The target is a DUF190 domain-containing protein from Streptomyces.

Target sequence: MSFHTREAVRLTVMLDDTDTWHHKPMCSEIVHRAHRAGLAGASIFHGMEGFGGRQVVHTTRLLSMADDLPVAVVVVDTEEHVEAFLPRLEELGIEGLITVEPVRVVCFGDERAPER

Starting minibinder sequence: ESRAVRRARAAMEFHVQQPPGIVHIALLRLRSAEEAEAVRRAVREYVRRHAPDGLEAELRLSEDGTRLQVIMRRRPRR

Here is the predicted structure of the unmutated complex.
């Protein structure tokens, strides 16, 4: 099995699912801005309330201080692209938590002989 | 203790438990200018206590004074 890895960051924007921007869901506006900024993609996750994990879920619920079904918009892209995108998020006046984490992206594509 | 201060402290406590190299940005809505100053004091004190852990924080207040960003990172080591 062959694969390649590349460095990237994961941007996660955690917010209330009732937030709006000009009478449309805030999470939808974040996705539209990510698309306009040329980011590789954005995913919306709903219903994070059910997680009972020790670090991520507990802190998310604590930081939001809301029992609403929290929403997360997740983008994986280069650090350069994500950092250039942050001001576009700032303009929206979101209340919540933004995290930026280093990740390695695994890409399956070419078959290659293993190298030593 | 104000709501914004509690949220800022909780965000910082969560952040110091994570591996270094992660950036957190707590986005706070403020009810008053006094709340902004209270958050600033609480963050300054917390950062001072956790400086050996590499904790750094930057605060950015919006132009209308109603929103405050607490940008957190922790340097590796120590």
């Amino acid at each position: 099995m062959s694969f390649h890895t590349r460095e990237a960051v994961r941007l996660t924007v955690m917010l209330d699912d009732t937030d709006t921007w000009h009478h449309k869901p805030m999470c939808s506006e974040i996705v539209h801005r990510a698309h306009r900024a040329g980011l590789a993609g954005a995913s919306i996750f709903h219903g994070m309330e059910g997680f009972g994990g020790r670090q991520v879920v507990h802190t998310t619920r604590l930081l939001s201080m809301a029992d609403d079904l929290p929403v997360a918009v997740v983008v994986v892209d280069t650090e350069e692209h994500v950092e250039a995108f942050l001001p576009r998020l700032e303009e929206l006046g979101i209340e919540g938590l933004i995290t930026v984490e280093p990740v390695r992206v695994v890409c399956f594509g070419d078959e290659r002989a293993p190298e030593r | 203790e104000s709501r914004a201060v509690r949220r800022a402290r909780a965000a910082m406590e969560f952040h110091v438990q994570q591996p270094p190299g992660i950036v957190h940005i707590a986005l706070l809505r403020l009810r008053s200018a006094e709340e902004a100053e209270a958050v600033r004091r609480a963050v300054r004190e917390y950062v001072r206590r956790h400086a050996p852990d590499g904790l750094e924080a930057e605060l950015r207040l919006s132009e209308d004074g109603t929103r405050l960003q607490v940008i957190m990172r922790r340097r590796p080591r120590r």

All structures and outcomes described here are computed predictions, and none is a measurement.

Once R7G+Q69W is in the sequence, predicted affinity is far lower. In the starting design, which serves as the template, binder Arg7 forms a salt bridge with target Glu95, and binder Gln69 hydrogen-bonds to target Glu90. The variant has no reliable placement on the target. Losing either polar partner could be responsible, as could a helix-weakening glycine or a bulky tryptophan.

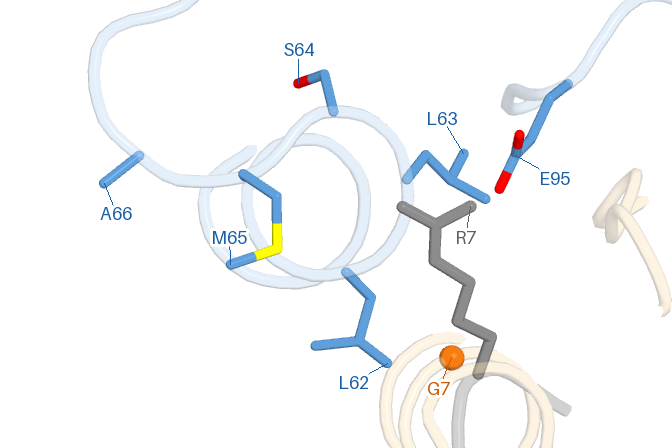
R7G near target Glu95 and Leu62 to Ala66, with the old side chain gray, the new residue orange and the target blue. These views use one predicted model apiece and draw its polar contacts as dashes; some don't hold up in repeat predictions, and the text doesn't count them.

Introduced into this binder, V23E+Q69D is a large setback for predicted binding. Binder Val23 pairs its backbone with target Val100, while binder Gln69 reaches target Glu90. With both made acidic, no dependable complex emerges. Repulsion from the target's glutamates is a plausible cause.

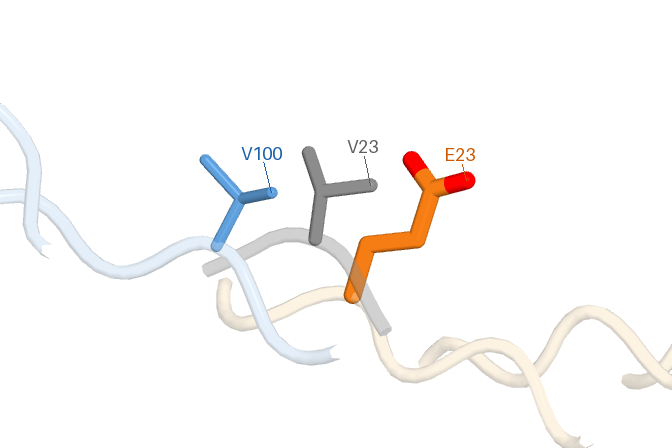
V23E beside target Val100.

Set against the template, R3L+F14Y is predicted to underperform it by a wide margin. Leucine cannot keep the salt bridge from binder Arg3 to target Glu95, and tyrosine adds a hydroxyl to the ring that rested on target Thr59. The variant's position is too uncertain to show which matters more.

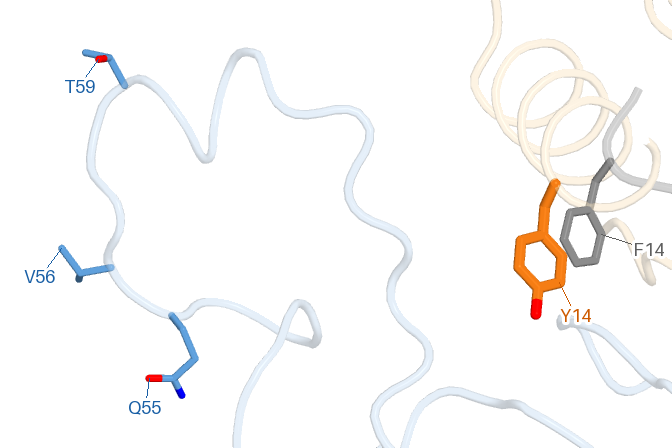
F14Y with target Gln55, Val56 and Thr59.

Modelled engagement of the target by the R7I+R67L+Q69N variant wanes. The original side chains meet target Glu95, Gly93 and Glu90, respectively, whereas their replacements cannot be placed reliably. Removing two positive charges beside an acidic surface may account for the decline.

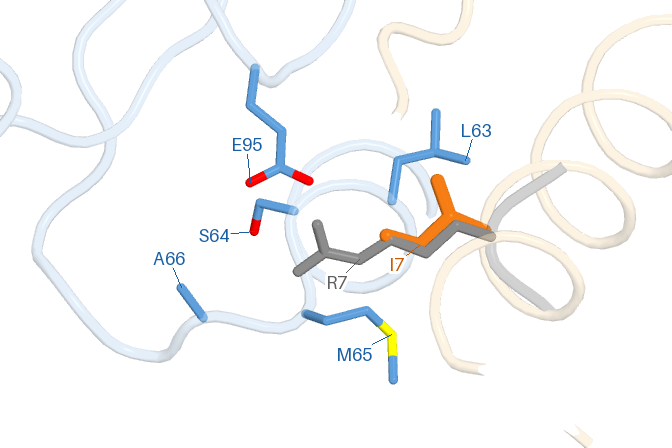
R7I, superimposed on the template's pose, near target Glu95 and Leu63 to Ala66.

In predicted binding, the I22T+V23K variant is greatly improved, and it becomes the template. Binder Thr22 lies against target Glu101 as isoleucine did, and binder Lys23 keeps the backbone hydrogen bond to target Val100. Elsewhere, binder Arg67 gains a hydrogen bond to the backbone of target Gly93. A more polar, more positive segment may suit the acidic surroundings, but these similar contacts hardly explain so large a gain.

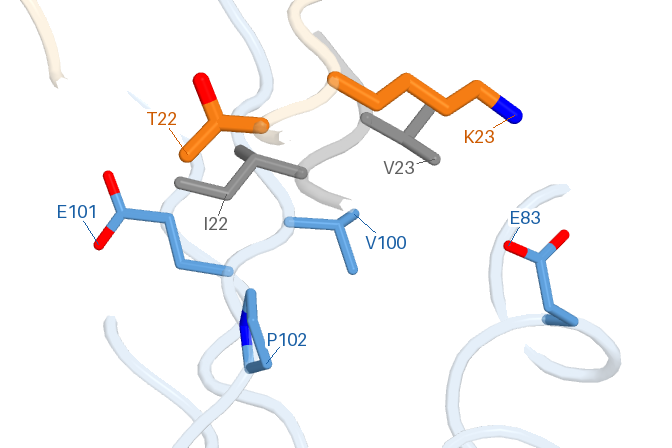
I22T+V23K with target Glu83, Val100, Glu101 and Pro102.

Under R3K+F14Y+I25L, the interface is expected to become weaker. Binder Lys3 fails to hold the salt bridge to target Glu95, and binder Tyr14 only grazes target Leu97, on which phenylalanine rested. Binder Leu25 preserves the backbone bond to target Ile98. New polar links, from binder His24 to target Glu101 and binder Arg29 to target Glu95, apparently do not compensate.

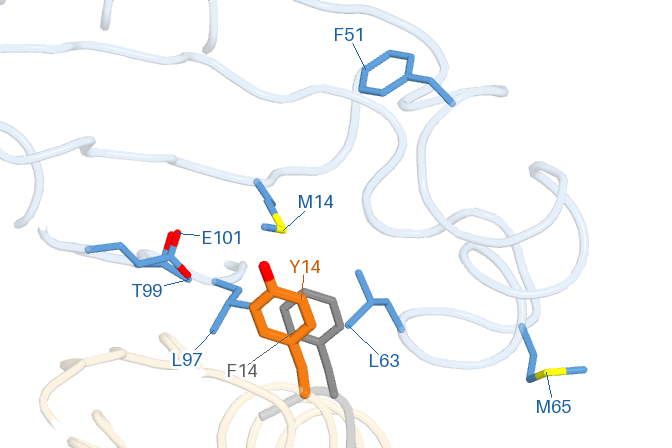
F14Y among target residues including Met14, Leu97, Thr99 and Glu101.

With G21S in the sequence, computed affinity is higher, and the substitution is carried forward. Gly21, in a binder loop, has no lasting partner, whereas serine brushes target Pro102. Binder Gln69 also settles against target Glu90. Since the serine's contact is light, some benefit may come from restricting a flexible loop.

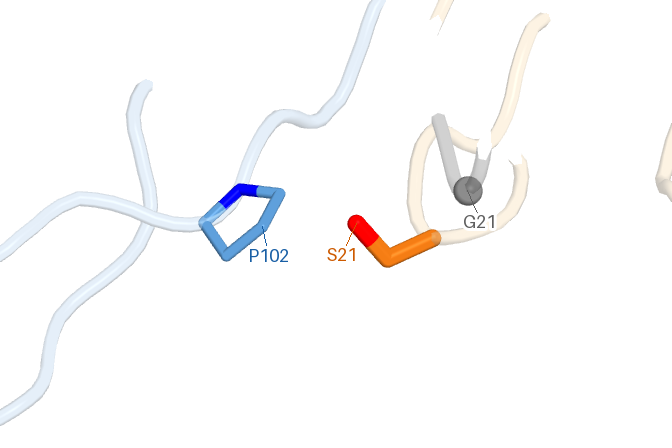
G21S beside target Pro102.

Introduced into this template, V16M is neutral for predicted binding and is not kept. Neither side chain at this site in the binder's first helix holds a contact with the target. Binder Phe14 gains packing against target Met14, while binder Gln69 loses its packing on target Glu90. A salt bridge that the template now shows between binder Lys23 and target Glu83 also disappears.

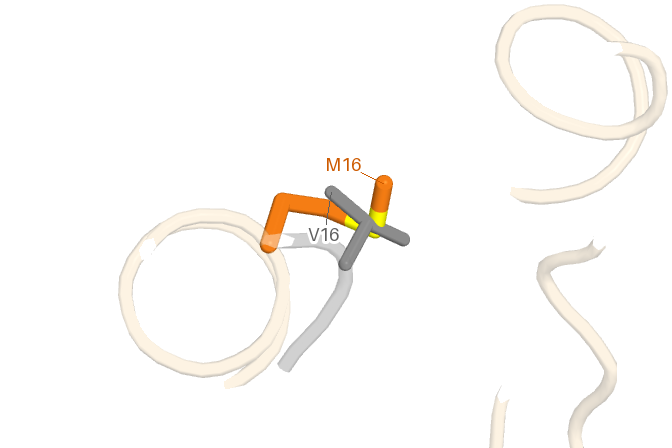
V16M, with no target residue near enough to draw.

The M12L+V47A variant roughly matches the template in predicted binding, so the template stays. These positions, in the binder's first and second helices, lack steady target contacts before and after. A new salt bridge from binder Arg3 to target Asp16 accompanies lost packing between binder Gln69 and target Glu90, with no clear net effect.

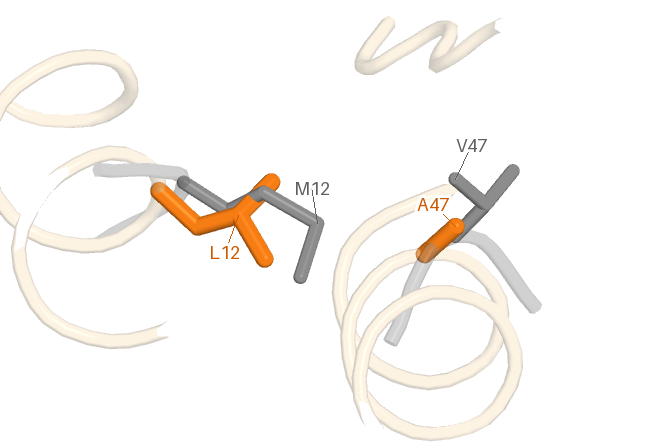
M12L+V47A, with no target residue within drawing range.

Engagement of the target by the R3H+R29S variant is predicted to weaken. Binder Arg29 does several jobs, forming a salt bridge with target Asp19, bonding to the backbone of target Gly93 and lying against target Glu95. Serine offers only a hydrogen bond to that glutamate, and binder His3 skims it where arginine made a salt bridge. Both replacements probably lack the reach and charge for this patch.

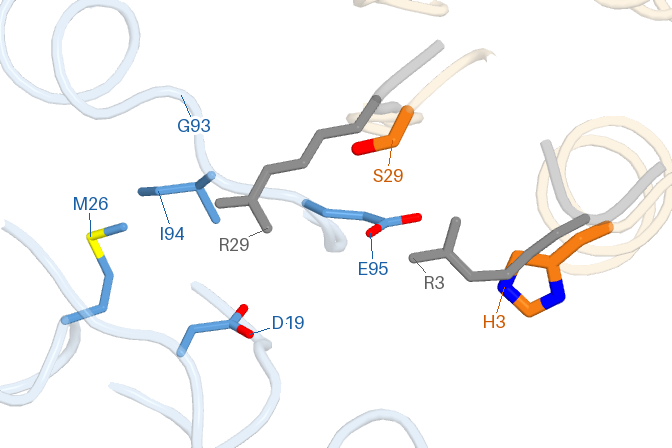
R3H+R29S with target Asp19, Met26 and Gly93 to Glu95.

In modelled binding, the F14G+K23F variant is severely impaired. Glycine removes the binder ring that lay against target Arg61 and Leu97, and may also loosen the helix. Binder Phe23 keeps the backbone pairing but trades the salt bridge with target Glu83 for packing on target Leu86 and Val100. The missing ring at position 14 is a plausible cost, although its effect is not isolated.

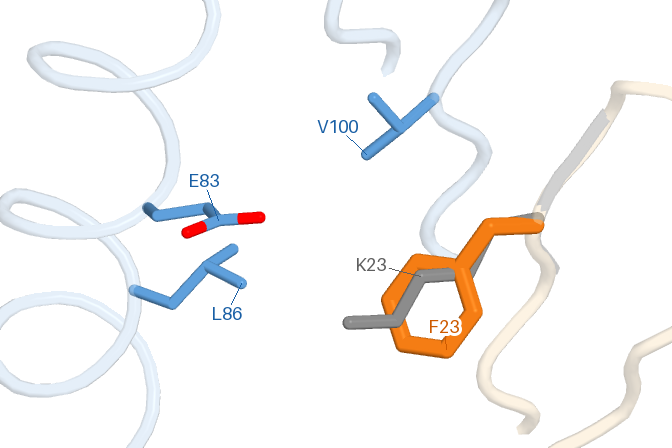
K23F with target Glu83, Leu86 and Val100.

Under F14M+S21P, the computed interface becomes weaker. The binder's new methionine still meets target Leu97 but not target Arg61, and its proline touches target Pro102 as lightly as serine did. Binder Thr22 loses its packing on target Glu101, and binder Arg29 its backbone hydrogen bond to target Glu95. Either reduced packing or an altered loop could have unsettled the fit.

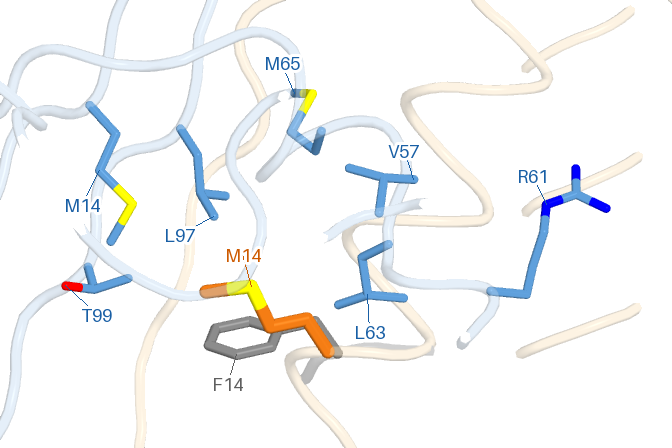
F14M among target residues including Met14, Arg61, Leu97 and Thr99.

Once L28K is present, expected affinity is much lower. Binder Leu28 makes only glancing contact with target Glu95, yet the variant finds no convincing docking position. The contacts do not explain this. Leucine may support the binder's own fold, holding its first strand in shape.

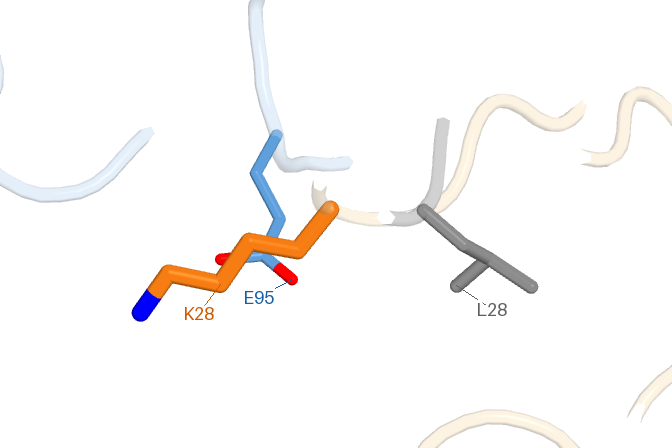
L28K, overlaid on the template's pose, near target Glu95.

Brought into the binder, H24T+R44E+Q69N is an improvement for predicted binding, and all three substitutions join the template. Binder Thr24 rests on target Leu97 and Thr99, where histidine met only the latter. Binder Phe14 gains packing on target Met14 and Thr99, and binder Thr22 also reaches target Thr99. Binder position 44 still has no steady target contact, and binder Asn69 gives up the hydrogen bond to target Glu90. Compact, strand-favoring threonine may allow a closer fit, but the credit cannot be assigned to it alone.

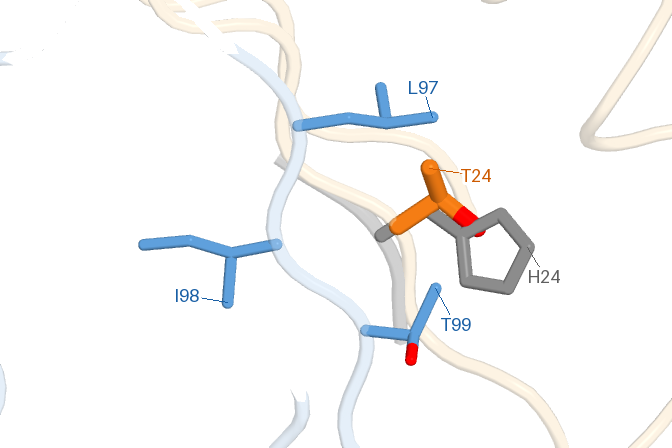
H24T with target Leu97, Ile98 and Thr99.

Compared with this template, R29L+R67G+N69S falls far short in predicted binding. It removes both binder arginines that meet target Gly93, one of which also pairs with target Asp19, and shortens the side chain beside target Glu90. No trustworthy arrangement of the complex remains, which suggests that this patch depends on long, basic partners.

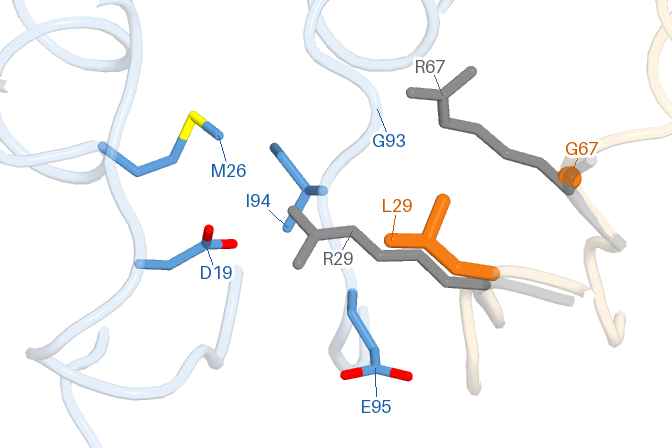
R29L+R67G, laid onto the template's pose, with target Asp19, Met26 and Gly93 to Glu95.

Predicted engagement of the target by the R67E variant drops sharply. Arg67, on the binder's third strand, lies against target Gly93, and with glutamate there the binding position becomes uncertain. This lone substitution shows that the site is sensitive, probably because a negative charge is unwelcome near target Glu90.

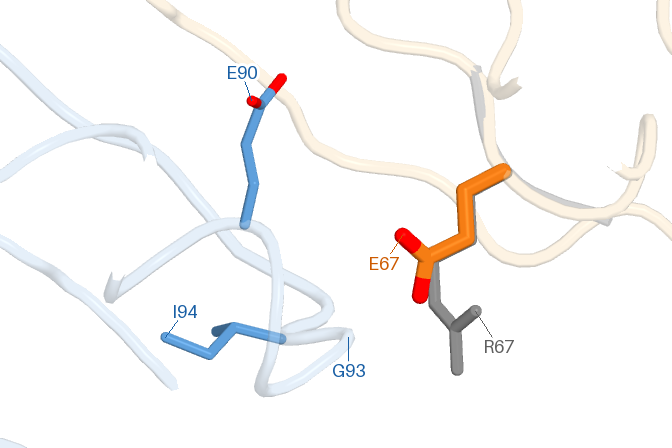
R67E, superimposed on the template's pose, with target Glu90, Gly93 and Ile94.

As for computed binding, the R29N variant is greatly impaired, and it cannot be docked with confidence. Asparagine is polar but short and neutral, so it cannot replace the salt bridge to target Asp19 and is unlikely to span target Gly93 and Glu95. This agrees with the serine and leucine variants and points to a need for arginine's length and charge.

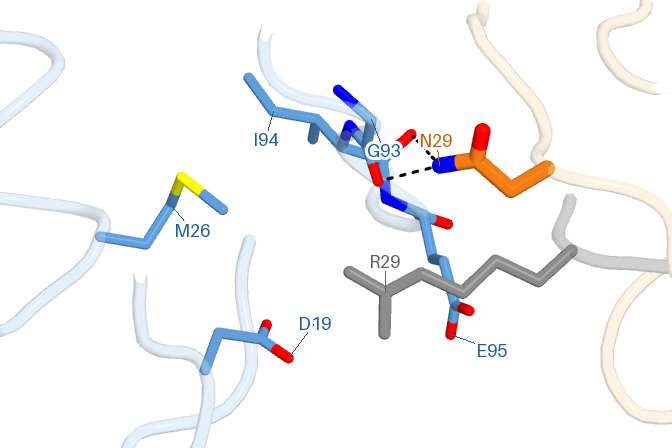
R29N with target Asp19, Met26 and Gly93 to Glu95.

Under S21G+K23V, the modelled interface becomes neither clearly stronger nor weaker, and the template is retained. The backbone bond to target Val100 survives the return to both starting residues. Salt bridges from binder Lys23 to target Glu83 and binder Arg7 to target Glu95 vanish, as does the packing of binder Thr22, and contact with target Pro102 lightens. The contacts do not explain this tolerance, but it suggests that lysine is dispensable here.

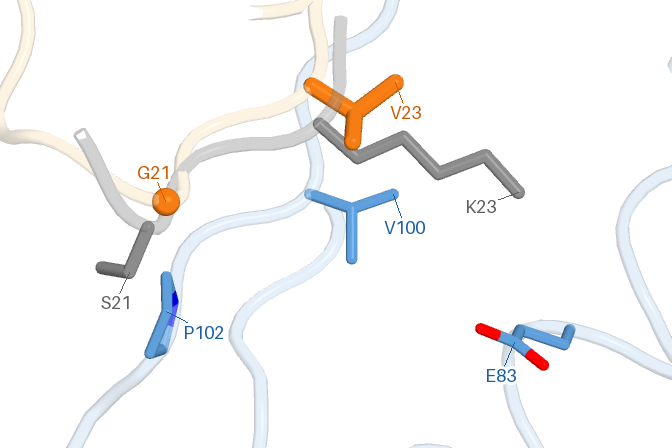
S21G+K23V with target Glu83, Val100 and Pro102.

Once N69R is in place, predicted affinity is far lower. Binder Asn69 only brushes target Glu90, and although arginine could in principle pair with that acid, the variant has no well-defined bound position. Crowding, or repulsion from binder Arg67, may outweigh the attraction.

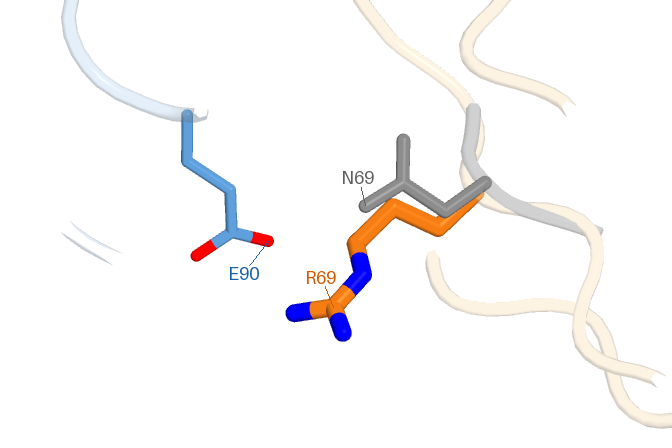
N69R, overlaid on the template's pose, beside target Glu90.

The best design overall carries G21S+I22T+V23K+H24T+R44E+Q69N. Its interface is modelled with confidence, and it is predicted to bind far better than the starting design.

Final sequence: ESRAVRRARAAMEFHVQQPPSTKTIALLRLRSAEEAEAVRRAVEEYVRRHAPDGLEAELRLSEDGTRLNVIMRRRPRR

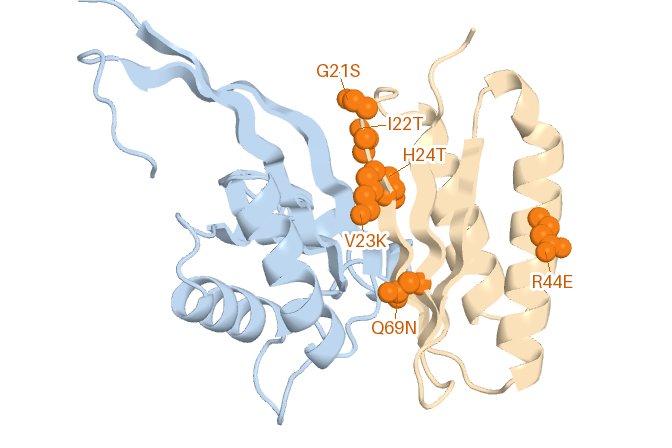
The final complex, with the target pale blue, the binder pale orange and the side chains that differ from the start as orange spheres.

The predictions favor a binder that pairs a strand with the target's own, through backbone hydrogen bonds from binder positions 23, 25 and 27 to target Val100, Ile98 and Gly96. Binder Leu27 adds hydrophobic packing on target Ile94 and Ile98. Small hydroxyl-bearing residues at binder positions 21, 22 and 24 fit along target Leu97 to Pro102, although only the serine's benefit is isolated. Binder position 23 accepts lysine or valine. Binder Phe14 covers target Met14, Leu97 and Thr99, and every variant replacing it fares worse, always alongside other substitutions.

Around the target's acidic residues, the predictions favor arginine. The evidence is firmest for binder Arg29, facing target Asp19, Gly93 and Glu95, and for binder Arg67, beside target Gly93. Support for binder Arg3 and Arg7, both paired with target Glu95, comes only from combined substitutions. In the binder, the models favor keeping Leu28 and a modest neutral amide at position 69. They argue against shortening Arg29, placing acids opposite this acidic surface, or putting a bulky side chain at position 69, even one whose charge looks complementary.